Minibinder designs against an MmcQ-like protein

Target sequence: MDDSAFRDYCLGLPGAFEDHPFGPGATVFKVAGSPEGRVKMFALLWDGSDPARANLKCEPILADQLRAAHPEITPGYHMSKKHWNTVACAGSLDDATVRDLIEDSYDLVVESLPKAERERLGWKGLTRG

Starting binder sequence: SQLYEDAMKFRIASMMDDEDIKDQVKKLSEENKKIFEELEKKNGGDLSKAAKDFADYLLRKLQQ

In silico complex, binder last:
């Protein structure tokens, strides 16, 4: 999956928007249930990487399993290694798998929002196969 | 540089949960912990804003 496809998929999720807190080198994807609500990052794309690399949130046990199964998945760069992976979008990871990892990260972040904010988003797919 | 890497870590942490911010604060020198605590007070206890301000502080220090 290239950077453009990754970006487009993230921005298609409810309440998602992008930010560039480090200038043009990294794109951060955030979600909020309202303009005044809590804003949280669910994905960070390291622009210009070869292959494209992104940080995604993951359940700790699944994160360990994914790292063991896929050399493209490593502990989260510059963040909590317990809950975050860095994913190289190439090799054994097809686009469907990357999209599932994006949705899983989004689900976890939205689940951490206050109930009222979660309900405003209307997102019901916490886990899907 | 270490200053740049620390600024990145705090800017990223500011967009995450308070637990992630606290984990980064624990790794700071005693001098920098005191600076962070002052920024936390200035922001009314908001760790996300304090982490953002601390990242900006480190970037300004790097430019000097």
């Amino acid at each position: 999956m290239d950077d453009s496809a990754f970006r487009d998929y993230c921005l298609g999720l409810p309440g998602a928007f992008e930010d560039h807190p480090f200038g043009p080198g990294a794109t951060v994807f955030k979600v909020a249930g309202s303009p005044e609500g809590r804003v949280k990052m669910f994905a960070l794309l390291w622009d210009g990487s070869d292959p494209a690399r992104a940080n995604l949130k993951c359940e700790p046990i699944l994160a360990d399993q994914l790292r063991a199964a896929h050399p493209e998945i490593t502990p989260g760069y510059h963040m909590s290694k317990k809950h975050w992976n860095t994913v190289a979008c190439a090799g054994s990871l097809d686009d469907a798998t990357v999209r599932d990892l994006i949705e899983d990260s989004y689900d976890l972040v939205v689940e951490s929002l206050p109930k009222a904010e979660r309900e405003r988003l209307g997102w019901k797919g916490l886990t899907r196969g | 540089s270490q200053l740049y890497e620390d600024a990145m870590k705090f800017r990223i942490a500011s967009m995450m949960d308070d637990e992630d911010i606290k984990d980064q604060v624990k790794k700071l020198s005693e001098e920098n912990k005191k600076i962070f605590e002052e920024l936390e007070k200035k922001n009314g206890g908001d760790l996300s804003k304090a982490a953002k301000d601390f990242a900006d502080y480190l970037l300004r220090k790097l430019q000097q």

All structures and outcomes here are computed, and no statement about binding has been tested by experiment.

Design 1. The starting binder, which serves as the first baseline, receives E5Q, R11Q and D17H, and predicted affinity falls. In the baseline, E5 on helix 1 rests against target H78, R11 against target P21 and F22, and loop residue D17 forms salt bridges with target K40 and K57. The variant cannot be placed reliably on the target. Lost charge pairing may contribute, but the three replacements cannot be judged separately.

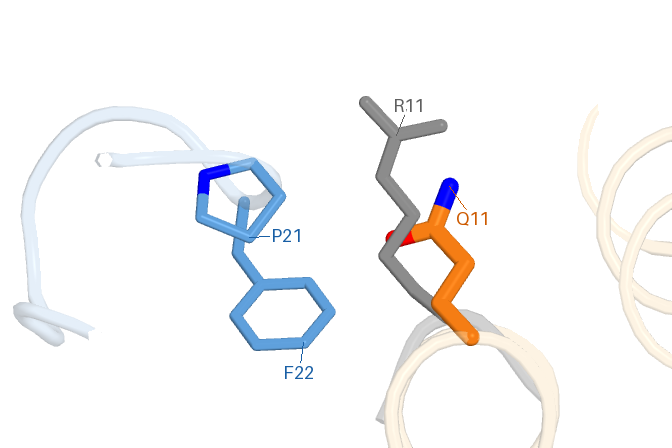
R11Q beside target P21 and F22, with the old side chain gray, the new one orange and target residues blue. In every panel, a dashed line is a polar contact in that particular model; the discussion ignores those that don't recur across predictions.

Design 2. M16A and D17I in the binder's loop come out ahead in the prediction. Position 16 gives up packing on target M41, M79 and W84, and A16 makes a backbone hydrogen bond to target K40. I17 lies against target K40, K57 and S112, probably exploiting the hydrocarbon stems of the lysines. Binder E19 and D20 take over the pairing with K57, and E19 also reaches target H83. These gains seem to outweigh the lost packing of binder E5 on target H78 and binder M8 on target W46. Both replacements enter the baseline.

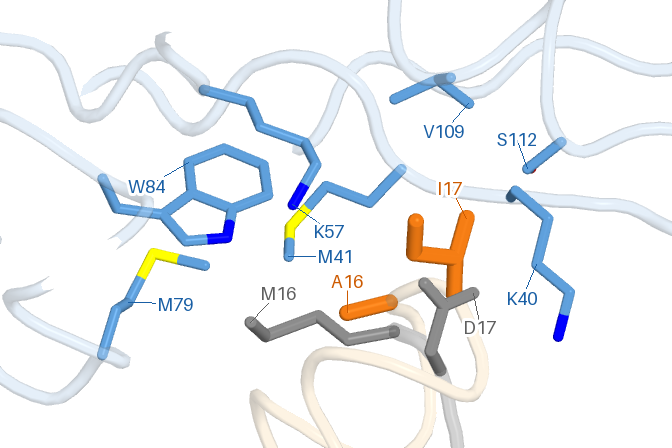
D17I and M16A among target K40, M41, K57, M79, W84 and S112.

Design 3. With M15F and E19P, predicted affinity falls steeply, and no dependable pose emerges. Baseline M15 packs against target P21, F22, V28, K30 and M41, sharing a backbone hydrogen bond with M41. Phenylalanine is more rigid, while proline at 19 cannot pair with target K57 and may distort helix 2. Either could be responsible.

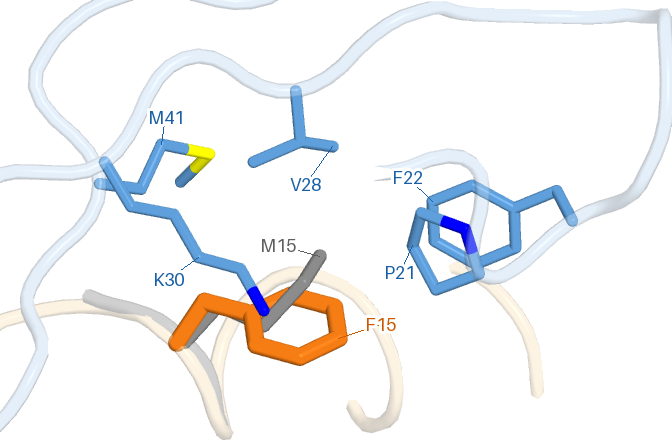
M15F with target P21, F22, V28, K30 and M41.

Design 4. K9R, D23Q and S48T are predicted to be deleterious. R9 still packs on target H78, and T48 on helix 4 keeps the hydrogen bond to target K40. The visible change is on helix 2, where Q23 touches target S80 and H83 without the hydrogen bonds that D23 makes to them. That loss may matter, although it is not isolated here.

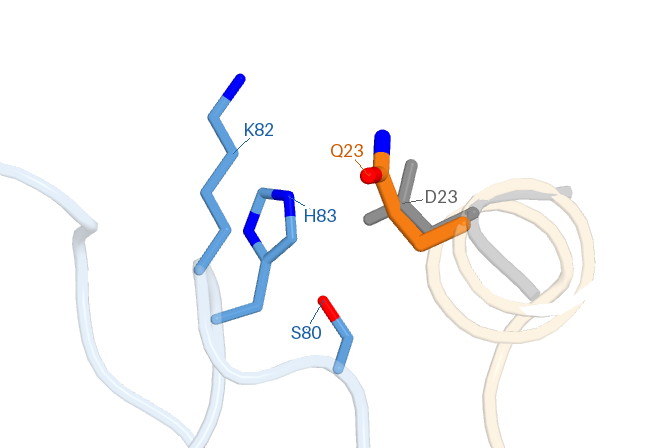
D23Q near target S80, K82 and H83.

Design 5. D23E alone is predicted to be neutral, and the baseline stands. The longer acid leans on target H83 and also loses the hydrogen bonds to target S80 and H83. These bonds therefore look dispensable, so their loss is an incomplete explanation for design 4.

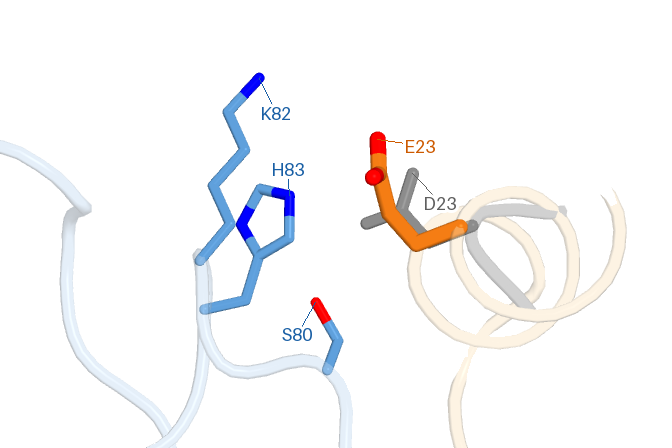
D23E near target S80, K82 and H83.

Design 6. The pair E19I and D20F comes out far behind in the prediction. Both baseline acids form salt bridges with target K57, and D20 also packs against target W84 and hydrogen-bonds to it. Hydrophobic side chains cannot supply these polar interactions and may leave the lysine without a partner, which could explain why the binder finds no convincing placement.

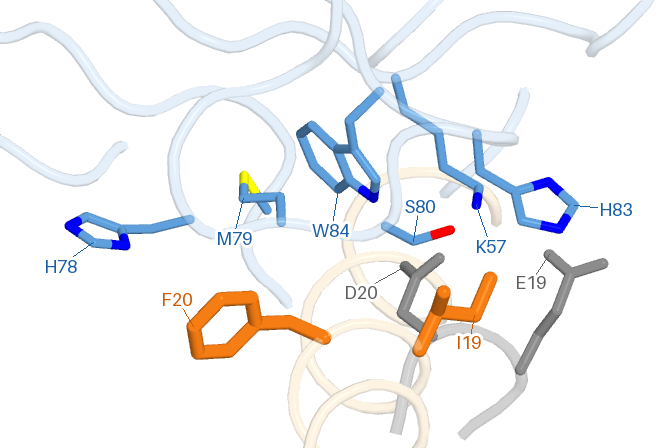
D20F and E19I laid onto the baseline pose, near target K57, H83 and W84.

Design 7. A16G and I17D bring a large drop in predicted affinity, leaving the pose uncertain. Glycine may loosen the loop whose backbone bonds to target K40, and aspartate removes the hydrophobic surface lying on target K40, K57 and S112. Aspartate does pair with these lysines in the starting binder, so its effect may depend on the neighboring residue.

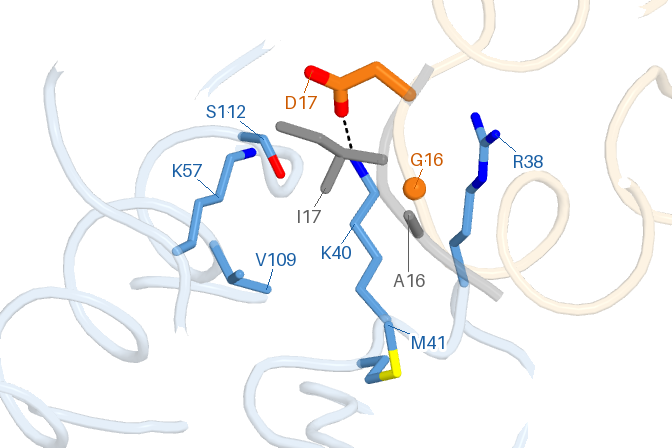
I17D and A16G near target K40, M41, K57 and S112.

Design 8. Together, D18N, D20L and S48Y are predicted to be strongly deleterious, and the complex cannot be modelled reliably. Baseline D18 only grazes target K40. More appears to be at stake at D20, which bonds to target K57 and W84, and at S48, where a bulky ring replaces the small hydrogen-bonding partner of K40. As in design 6, a hydrophobic residue at 20 accompanies a steep decline, though again not alone.

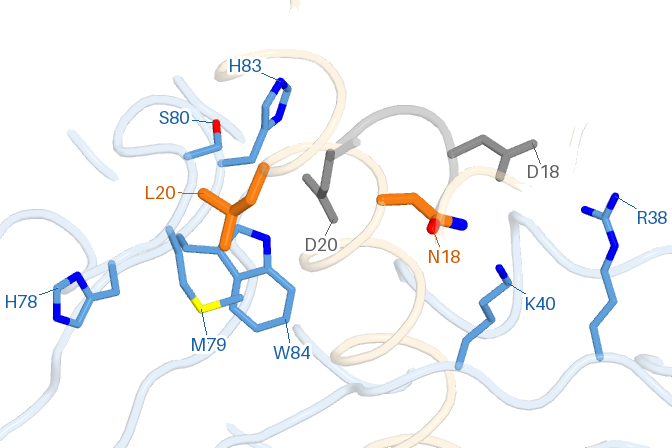
D20L and D18N laid onto the baseline pose, near target K40, H83 and W84.

Design 9. The combination A16L, I17M and D23N lands far behind in the prediction, with no trustworthy pose. Leucine adds bulk beside the loop's hydrogen bond to target K40, and flexible methionine may fit target K40, K57 and S112 less snugly than branched isoleucine. N23 removes the charge next to target S80 and H83. Their separate effects are unknown.

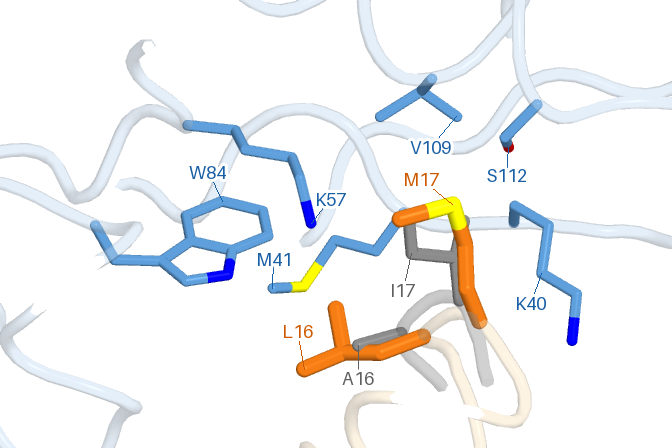
I17M and A16L near target K40, M41, K57, W84 and S112.

Design 10. After E19H and Q24W on helix 2, predicted affinity falls sharply and the binding mode is unresolved. Histidine cannot reproduce the salt bridge from E19 to target K57. Tryptophan may also be too large for a site where Q24 just brushes target H78, M79 and S80.

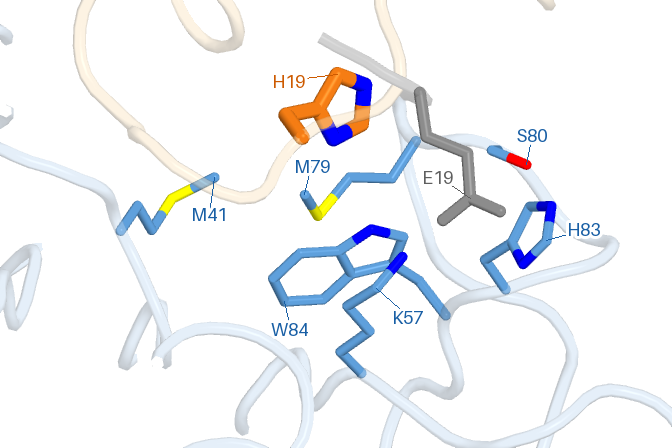
E19H laid onto the baseline pose, near target K57, H83 and W84.

Design 11. Q24L with Q63A is predicted to be beneficial. L24 settles against target S80, turning a marginal touch into steady packing, and leucine also suits a helix. Position 63 on helix 4 has no lasting target contact before or after, so L24 is the likelier contributor, though it is not tested alone. Both are carried forward.

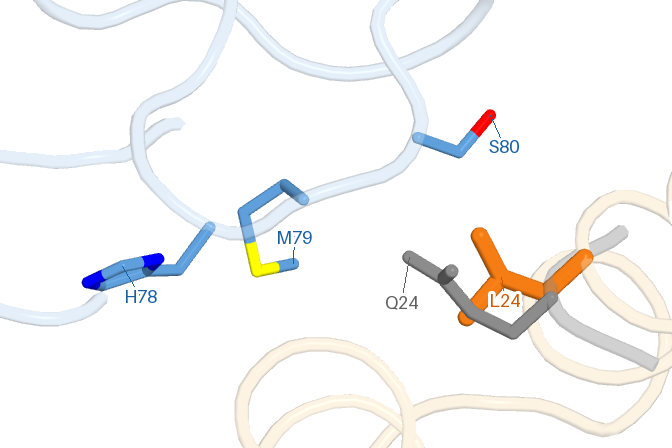
Q24L beside target H78, M79 and S80.

Design 12. K9Y and E19A come out behind in the prediction. Y9 keeps the packing on target H78, adds target M79 and hydrogen-bonds to target K81, while binder R11 gains a hydrogen bond to the backbone of target P21. A19, however, loses both the salt bridge to target K57 and the contact with target H83. That loss plausibly outweighs the gains on helix 1.

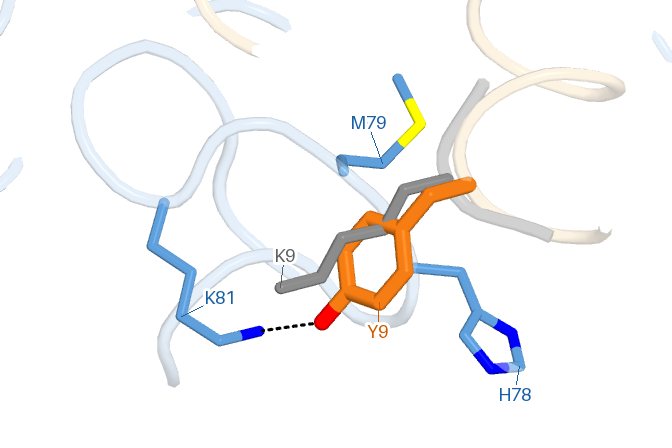
K9Y with target H78, M79 and K81.

Design 13. For E5V and K9L, predicted affinity falls a long way. In the current baseline E5 hydrogen-bonds to target H78, whereas V5 makes no steady contact. L9 extends its packing from H78 to target M79. This patch may need a polar partner, although the contact changes hardly account for so large a drop.

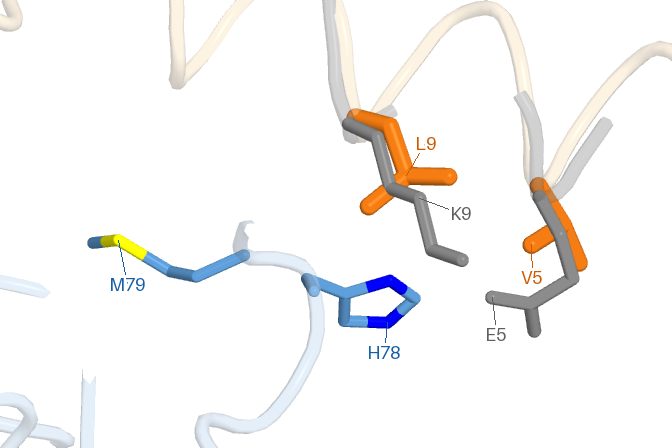
K9L and E5V beside target H78 and M79.

Design 14. R11K and I17Q are predicted to be highly deleterious, and no reliable pose remains. Lysine keeps the charge at 11 but lacks the flat guanidinium group that can lie against an aromatic ring such as target F22. Glutamine puts a polar amide where I17 packs on target K40, K57 and S112. The decline fits a preference for isoleucine, without isolating it.

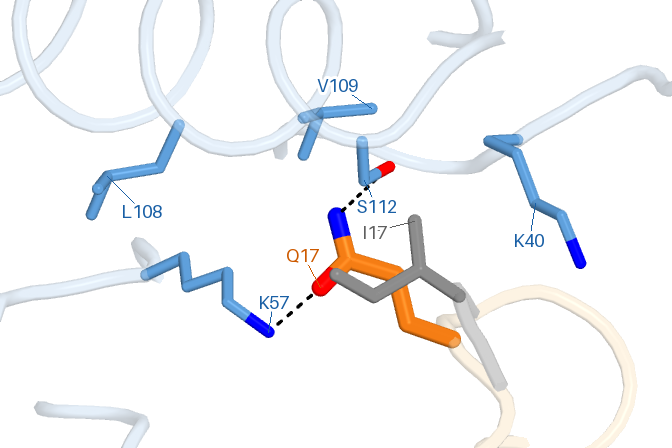
I17Q near target K40, K57, V109 and S112.

Design 15. With K9Q alone, predicted affinity rises. Q9 preserves the packing on target H78 and adds a hydrogen bond to the backbone of target M79. The neutral amide probably helps through this bond, and may also avoid repulsion from nearby target K81. Q9 joins the baseline.

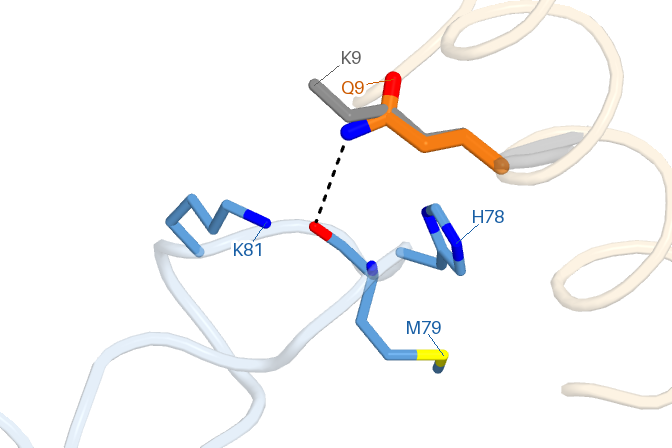
K9Q with target H78, M79 and K81.

Design 16. I12Y and M15Y on helix 1 finish about level with the baseline in the prediction and are not adopted. Y12 keeps target F22, L44, H78 and M79, exchanging M41 for W46. Y15 retains target P21, F22 and K30 and the backbone bond to M41, but no longer packs on V28 or M41. On helix 2, the hydrogen bond to target H83 passes from D23 to E19, while D23 bonds to target S80 and touches target K82. Gains and losses appear to cancel.

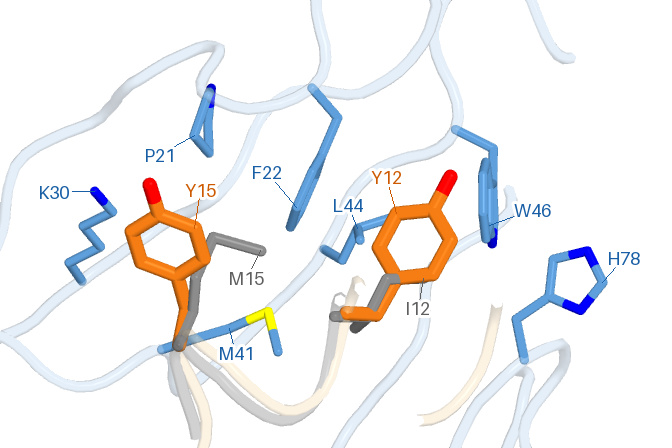
M15Y and I12Y among target P21, F22, K30, M41, L44, W46 and H78.

Design 17. I12Y, S14Q and M15Y together are predicted to be beneficial. The tyrosines make the same contacts as in design 16, and E19 again takes over the hydrogen bond to target H83. S14Q is the only difference between the two designs, so it tips the balance in this setting. Yet Q14, replacing a serine with no steady contact, only skims target F22. Its effect may be indirect: glutamine favors helices more than serine does, and along the same helix E5 gains a salt bridge with target K81 and Q9 gains packing on target M79. All three replacements are kept.

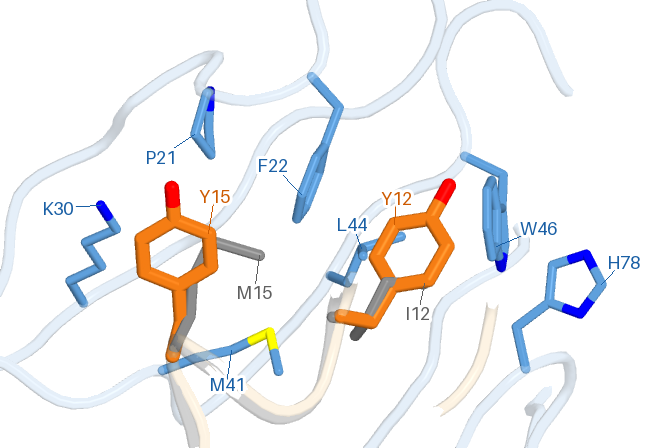
M15Y and I12Y in design 17, among target P21, F22, K30, M41, L44, W46 and H78.

Design 17 is the best overall, with a confidently modelled interface and predicted binding far better than the start. It carries K9Q, I12Y, S14Q, M15Y, M16A, D17I, Q24L and Q63A.

Final binder sequence: SQLYEDAMQFRYAQYAIDEDIKDLVKKLSEENKKIFEELEKKNGGDLSKAAKDFADYLLRKLAQ

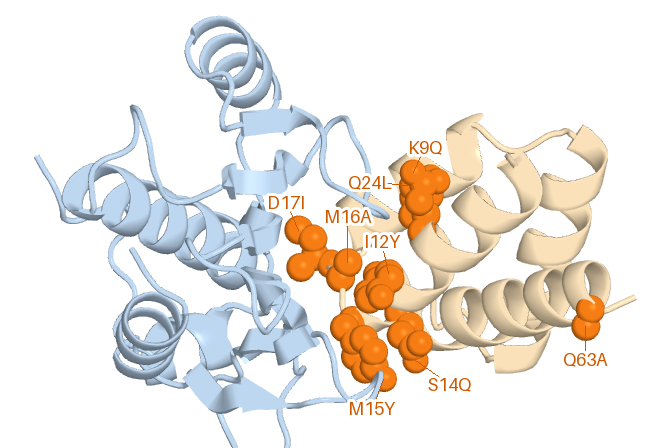
The final complex, with the target pale blue, the binder pale orange and side chains that differ from the start as orange spheres.

On helix 1, the predictions favor large hydrophobic or aromatic side chains at 12 and 15, covering the target surface around P21, F22, L44 and M79. Tyrosines there come out ahead only with Q14. Binder M8 and R11 flank this patch, while E5 and Q9 offer polar partners to target H78, K81 and the M79 backbone.

In the loop, the predictions favor small A16 with branched, hydrophobic I17 against target K40, K57, V109 and S112. Beyond it they favor acids at 19 and 20 for target K57, H83 and W84, leucine at 24 against target S80, and a small hydroxyl at 48 for K40. Position 23 accepts either acid. Designs that remove the acid at 5, 19 or 20, or replace I17, all fare worse in the prediction, so these changes are best avoided, although each is tested only alongside other replacements.